The target is a DUF4286 family protein from Rufibacter.

Target sequence: MILFNETVSIDNTVAAEWLQWMQETHIPAVMATTYFLNFQIAKVMEEEETGGSTYAIQYYARHMDDLLEYHREHDQDMQARMQAKYPGQYVAFRTVLEVVEKSDKQ

Starting minibinder sequence: MRRRRRRRRRYRRVRVRLKVPITLPIAGSGRRVRVTITVEISQLDPDDEDSVRWHLLQLRKALRARGVDDESIEEVLRRVLEALQ

Co-folded model of the target and the binder:
Amino acid sequence: MILFNETVSIDNTVAAEWLQWMQETHIPAVMATTYFLNFQIAKVMEEEETGGSTYAIQYYARHMDDLLEYHREHDQDMQARMQAKYPGQYVAFRTVLEVVEKSDKQ
Amino acid sequence: MRRRRRRRRRYRRVRVRLKVPITLPIAGSGRRVRVTITVEISQLDPDDEDSVRWHLLQLRKALRARGVDDESIEEVLRRVLEALQ
Repeated sequence: MILFNETVSIDNTVAAEWLQWMQETHIPAVMATTYFLNFQIAKVMEEEETGGSTYAIQYYARHMDDLLEYHREHDQDMQARMQAKYPGQYVAFRTVLEVVEKSDKQ
Repeated sequence: MRRRRRRRRRYRRVRVRLKVPITLPIAGSGRRVRVTITVEISQLDPDDEDSVRWHLLQLRKALRARGVDDESIEEVLRRVLEALQ
């Protein structure tokens, strides 16, 4: 199982609108490509005021090939949508991880 | 809505997209792993110093939150600054 992690820091003046758009539009569009099994989005707890709020959006793919195909077919369009809506208002970076262990607990 | 330059002479907006190999230690093993991260900064004006500083500050914070060590963070920031030239 592959974890595709996007870390996004979004300008505080639009963070609430961006989060709503993420939950109602962007993440559903990513999931609709069917390359990911599930997702979670979490806010990074921060001690320092920087004018931005940081979120981790985590997508789980069954195999690396699914993520590679998503990148080839959809990723450019999905990133272009966010850039068009929030120009100059965020920075993102992405990490690809192999899931070594995941608890289904409680 | 955030500050943007109103003018003037022709200025450019730059999208930064970099793949940066970094090396991370694996806790408890003494081994290290190489990870390639993709850094993406939404369109910014390289001549807007406040905007550049804001984006670098957010990137530093985001990398630290993901557990990237300070030496690797500074390398990423340096490459971003180079890409803005």

All structures and binding effects described here were predicted by computation, not measured.

The first mutant combined R15N and T38L. The binder's loop residue R15 had hydrogen-bonded to and rested against target Q83, while its strand residue T38 paired backbone to backbone with target R94. Predicted binding was essentially unchanged, so the starting design remained the current lead. N15 only grazed Q83, whereas L38 kept the backbone bond and added packing against R94. Losses and gains may have offset each other.

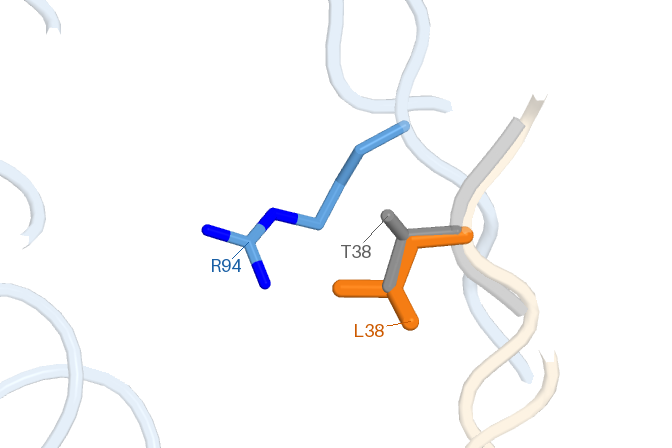
T38L beside target R94, with the old side chain gray, the new one orange and target residues blue. Each close-up shows one of several predicted models, with close polar atoms joined by dashes; the text counts only contacts that most of the models share.

E40Q altered a binder strand residue whose backbone bonded to target A92. The mutant ranked level with the current lead and was set aside. Q40 preserved that bond and both packed and hydrogen-bonded with target Q79, apparently to little benefit.

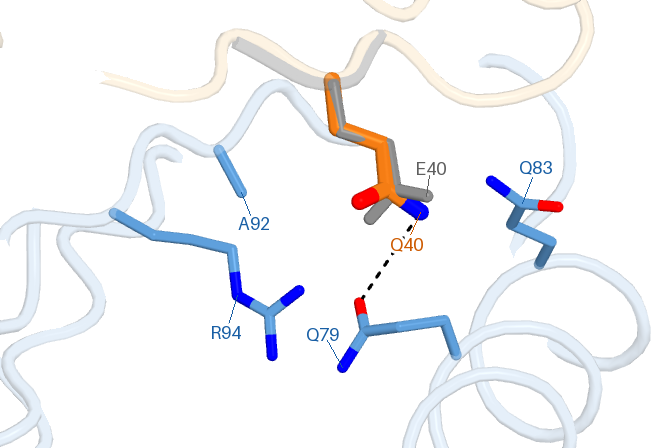
E40Q with target Q79, Q83, A92 and R94.

S42P and A62I came together. The binder's loop residue S42 had hydrogen-bonded to the target backbone from G88 to Y90, and its helical A62 lay against target F93. The pair was predicted to diminish binding, and no reliable complex emerged. Proline lacks both a hydroxyl and a backbone NH to donate, while isoleucine might have crowded F93; either could have been responsible.

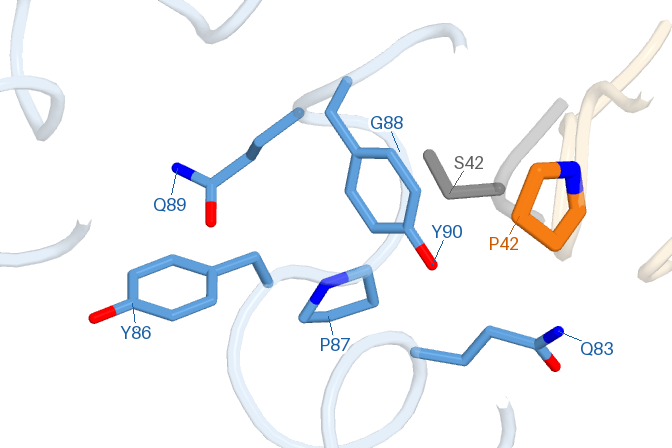
S42P near target Q83 and the stretch from Y86 to Y90.

A65L enlarged a residue on the binder's interface helix that touched target V44. Expected affinity stayed about the same, and alanine was kept. L65 met the same valine, suggesting that this spot had room for extra bulk without rewarding it.

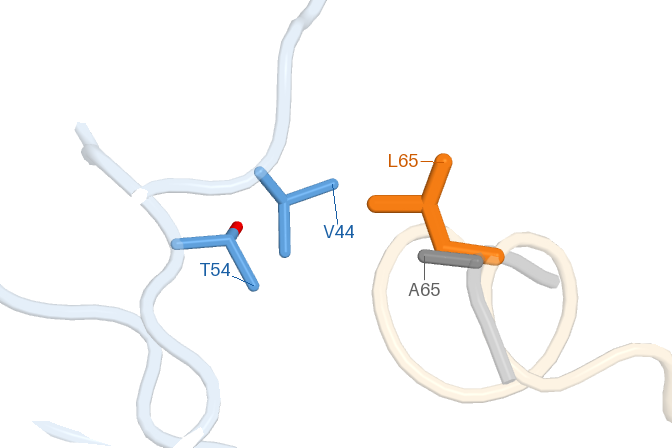
A65L with target V44 and T54.

T38W was paired with Q58Y. Binder T38 had made the backbone bond to target R94, and helical Q58 had packed on target S9 while hydrogen-bonding to the side chain and backbone of T50. This mutant ranked lower and could not be placed with confidence. A rigid tyrosine might not reproduce glutamine's bonds, though the bulky tryptophan was equally suspect.

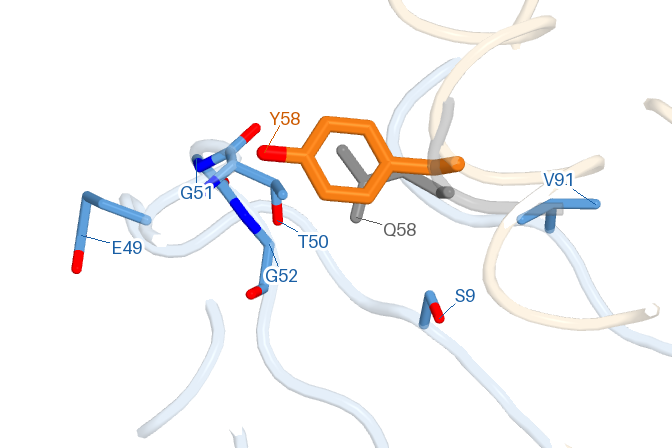
Q58Y, overlaid on the earlier design's pose, near target S9, E49 to G52 and V91.

L63Y put an aromatic ring where the binder's helical leucine had packed against target F93. The replacement was expected to reduce affinity. Its binding mode was uncertain, but the larger, more polar tyrosine may have fitted poorly in this hydrophobic space.

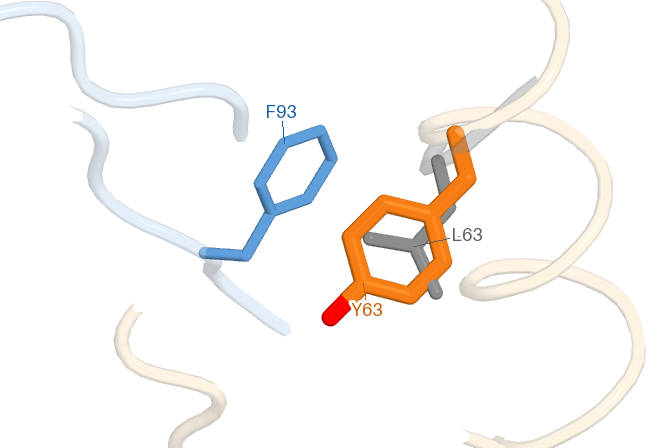
L63Y next to target F93.

L63V shortened the same F93-facing leucine of the binder. It too ranked below the current lead, without a dependable pose. Valine may have left a gap, and together the two results suggested that leucine's size and shape suited this position.

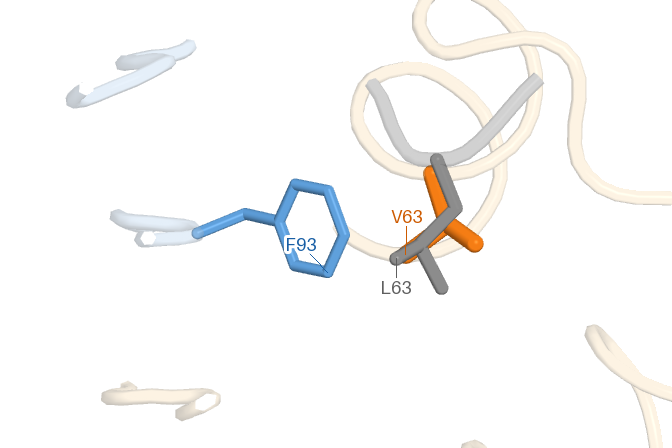
L63V next to target F93.

L59V shortened another leucine on the binder helix, one that rested on target V91. It was predicted to boost binding and became the current lead. V59 packed against target F93 instead, as did binder V39, while binder I37 reached T95 and W54 bonded to the backbone of G51. Some contacts vanished, including the salt bridge from binder R17 to target D75. The smaller side chain plausibly let helix and strand settle more closely around F93.

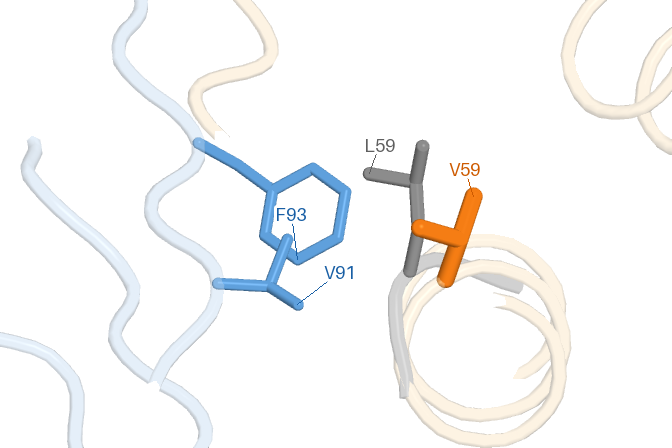
L59V with target V91 and F93.

R15L, V39A and E40D were then introduced together. In the current lead, binder R15 touched target Q83 and V39 touched F93, while E40 bonded to Q83 and the A92 backbone and formed a salt bridge with R94. The mutant ranked far lower, with no trustworthy pose. Alanine probably covered less of F93, and aspartate may have fallen short of glutamate's partners, but no replacement could be singled out.

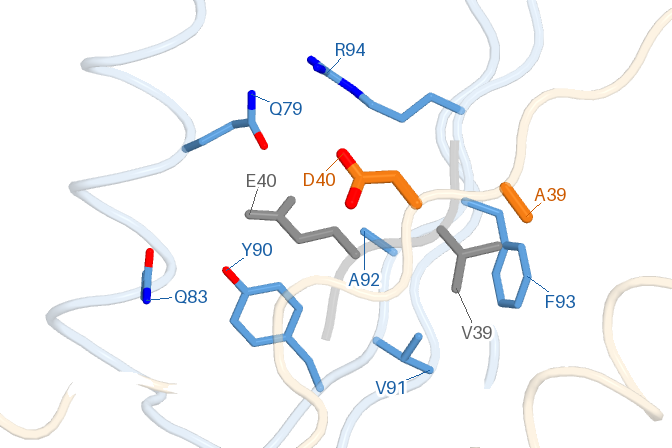
E40D and V39A near target Q79, Q83 and Y90 to R94.

R66A trimmed a binder helix residue that by now hydrogen-bonded to target T95. The replacement was predicted to diminish binding. A66 held no lasting contact with the target, presumably because a methyl group could not span the distance.

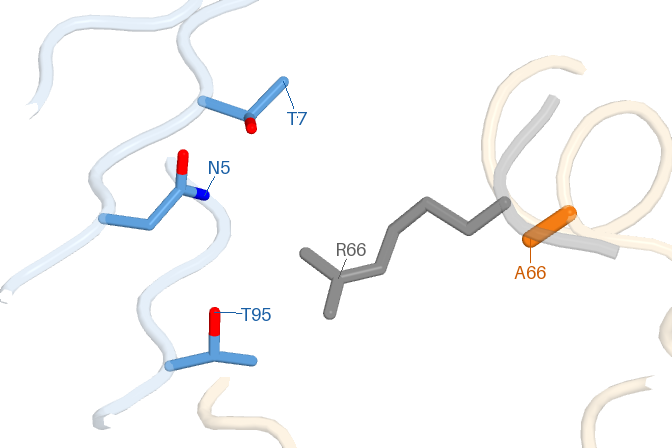
R66A with target N5, T7 and T95.

S51L changed a binder helix residue that only brushed target G88. This was expected to reduce affinity. L51 was just as peripheral, while binder S42 lost its packing on Q83 and gained bonds to the backbone of Q89 and Y90. These shifts did not clearly explain the drop.

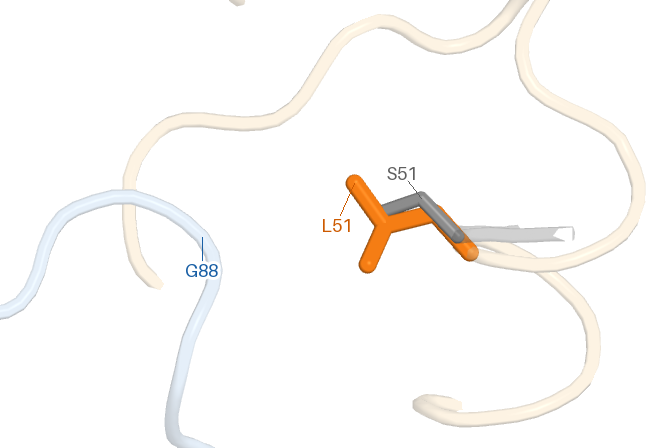
S51L near target G88.

E40D returned alongside R66H, altering the binder glutamate that engaged target Q83, A92 and R94 and the arginine that bonded to T95. The pair was predicted to diminish binding sharply, and the complex could not be modelled reliably. Both side chains lost reach. E40D had now appeared in two large declines, but never alone, so its share remained uncertain.

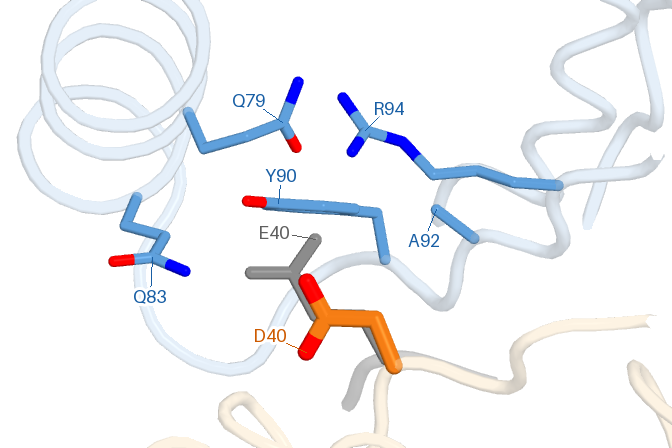
E40D with target Q79, Q83, Y90, A92 and R94.

R66M exchanged the binder arginine bonded to target T95 for a long, uncharged side chain. It ranked about equal to the current lead and was not adopted. M66 packed against target T7 and F93, which perhaps compensated for the missing hydrogen bond.

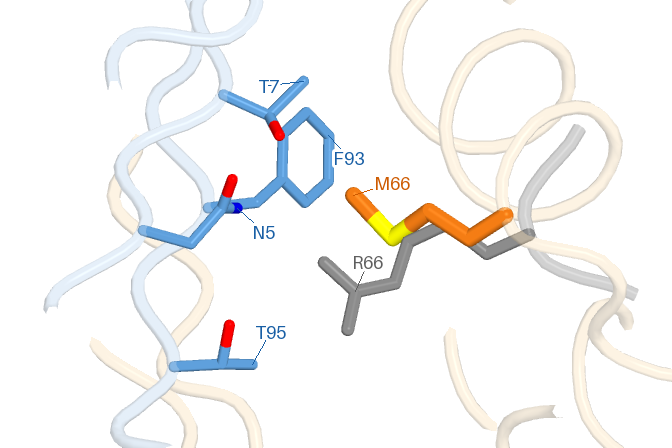
R66M with target N5, T7, F93 and T95.

E40I and S42D followed as a pair. Binder E40 still engaged target Q83, A92 and R94, while S42 packed on Q83 and Y90 and bonded to the backbone of Y86 and G88. The combination was expected to enhance affinity, and both replacements were carried forward. I40 retained the A92 backbone bond and packed against R94, so the salt bridge was evidently dispensable here. D42 packed and hydrogen-bonded with Q83 and paired with the G88 backbone, while binder I37 moved from T95 to F93. Isoleucine's preference for strands may have helped, though neither replacement was tested alone.

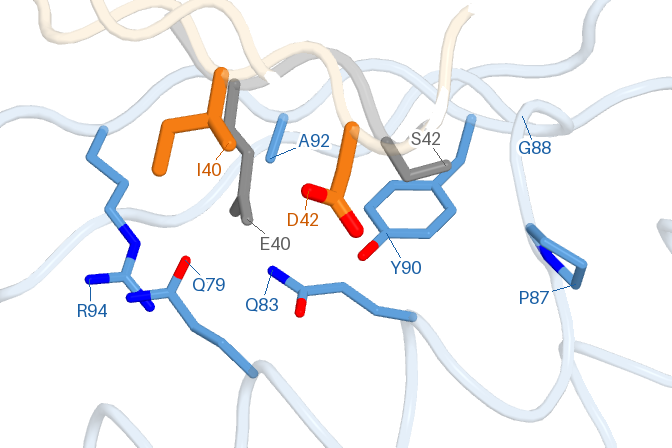
E40I and S42D with target Q79, Q83, P87, G88, Y90, A92 and R94.

R66M was tried again in this new background, where the binder's arginine hydrogen-bonded to target T7. This time it ranked higher and became the current lead. M66 packed on F93, and binder I37 regained T95. Methionine likely extended the hydrophobic cluster around F93, with a benefit that depended on the rest of the interface.

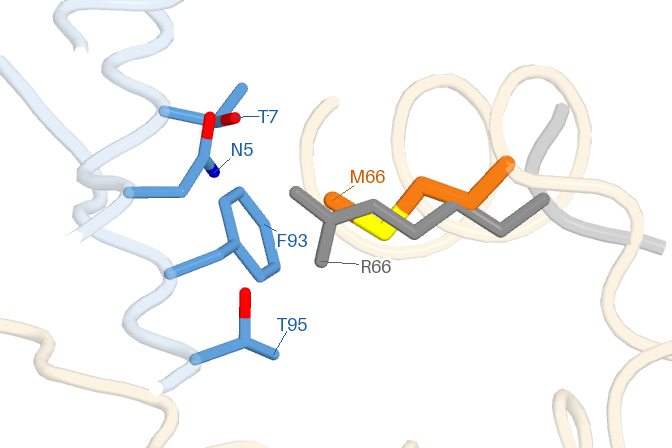
R66M in the updated background, with target N5, T7, F93 and T95.

I37A, Q43L and L57A were combined next. On the binder, strand residue I37 had covered target F93 and T95, loop residue Q43 had touched P87 and bonded to the Q83 backbone, and helical L57 had rested on T50. The mutant was expected to reduce affinity greatly. A37 hardly reached the target, L43 made no persistent contact, and D42 lost its backbone bond to G88, although A57 still touched T50. The cost may have been spread over several weakened sites.

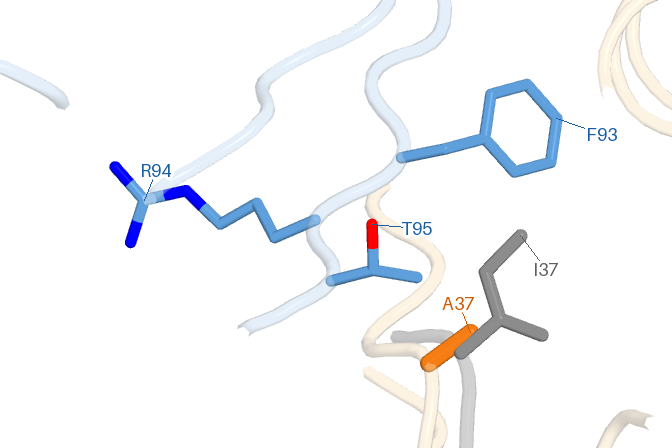
I37A with target F93, R94 and T95.

Another mutant carried L24M, Q43D and I73V. Of these binder residues, only Q43 had steadily touched the target, at Q83 and P87. The set was predicted to boost binding and was kept whole. D43 stayed against P87 without the Q83 bond, neighboring D42 gained a hydrogen bond to target Y90, and M24 and V73 remained off the interface. Either loop adjustment or changes within the binder could have contributed.

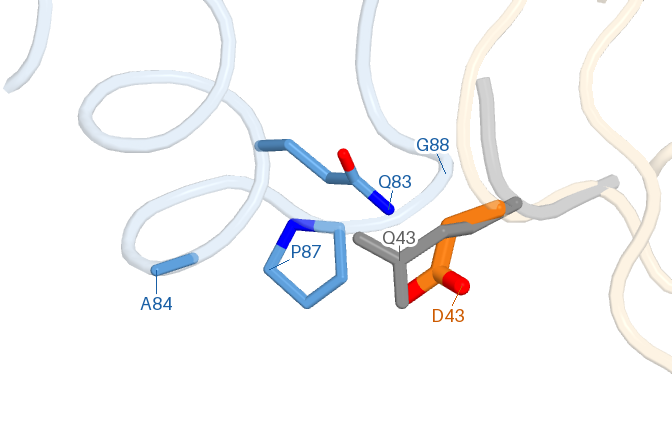
Q43D with target Q83, A84, P87 and G88.

G28P changed a binder loop residue that had no steady contact with the target. It ranked higher and became the current lead. P28 also stayed clear of the target, and binder D42 lost its bond to Y90, so contacts did not account for the gain. Proline may have stiffened the loop in a useful conformation.

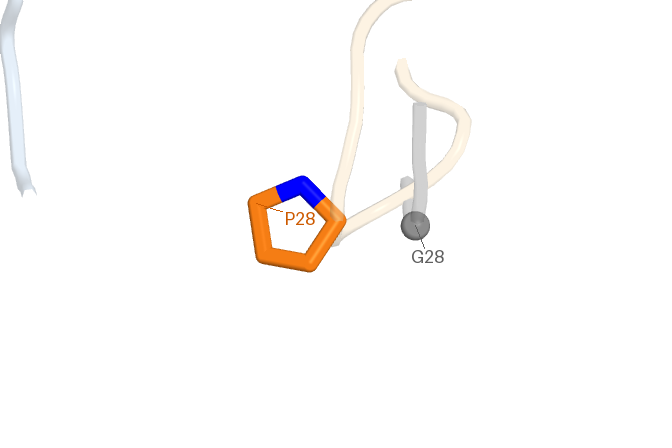
G28P, with no target residue close enough to be drawn.

M66L placed a branched side chain where the binder's methionine now packed against target T7 and F93. It was predicted to diminish binding and was dropped. L66 maintained neither contact. Considered with the alanine and histidine mutants, this suggested that the position needed the flexible reach of methionine or arginine.

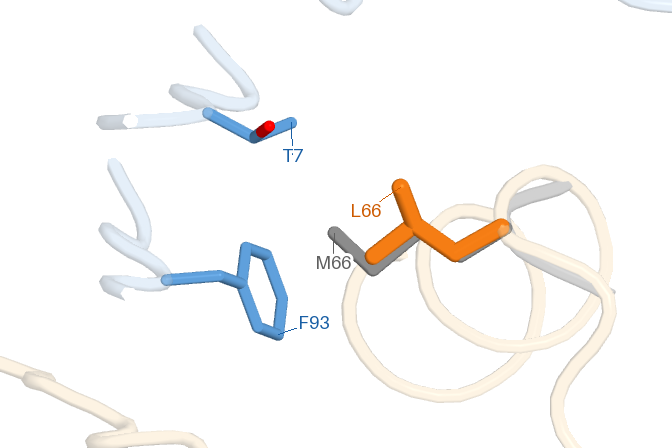
M66L with target T7 and F93.

The best design overall carried L24M, G28P, E40I, S42D, Q43D, L59V, R66M and I73V. It ranked far higher than the starting design, and its interface was predicted with confidence.

Final sequence: MRRRRRRRRRYRRVRVRLKVPITMPIAPSGRRVRVTITVIIDDLDPDDEDSVRWHLLQVRKALRAMGVDDESVEEVLRRVLEALQ

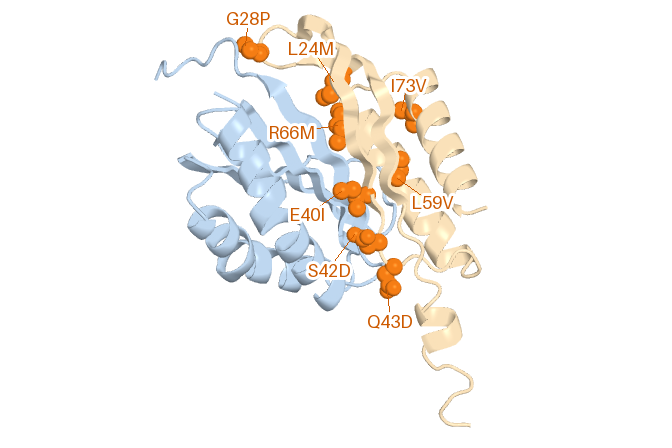
The final complex, with the target pale blue, the binder pale orange and side chains that differ from the start shown as orange spheres.

For this target, the predictions favored a binder strand paired with the backbone of target A92 and R94, through positions 40 and 38, beside a well-fitted hydrophobic cluster. Binder I37, V39, V59, A62, L63 and M66 surrounded target F93, with I41 on V91. Size mattered: valine was preferred to leucine at 59, leucine to valine or tyrosine at 63, and a long, flexible side chain at 66. Isoleucine at 40 and aspartates at 42 and 43, against target Q83 and P87, belonged to favorable combinations.

Along the binder helix, aromatic W54 covered target I10, D11, Q89 and Y90, while polar H55, Q58 and K61 hydrogen-bonded to G88, T50 and G52, although none of these was tested individually. The predictions argued against leucine at 51 or 66 and alanine at 66. More tentatively, since the replacements came in groups, they disfavored alanine at 37 or 39, aspartate at 40, proline at 42, and added bulk at 58 or 62.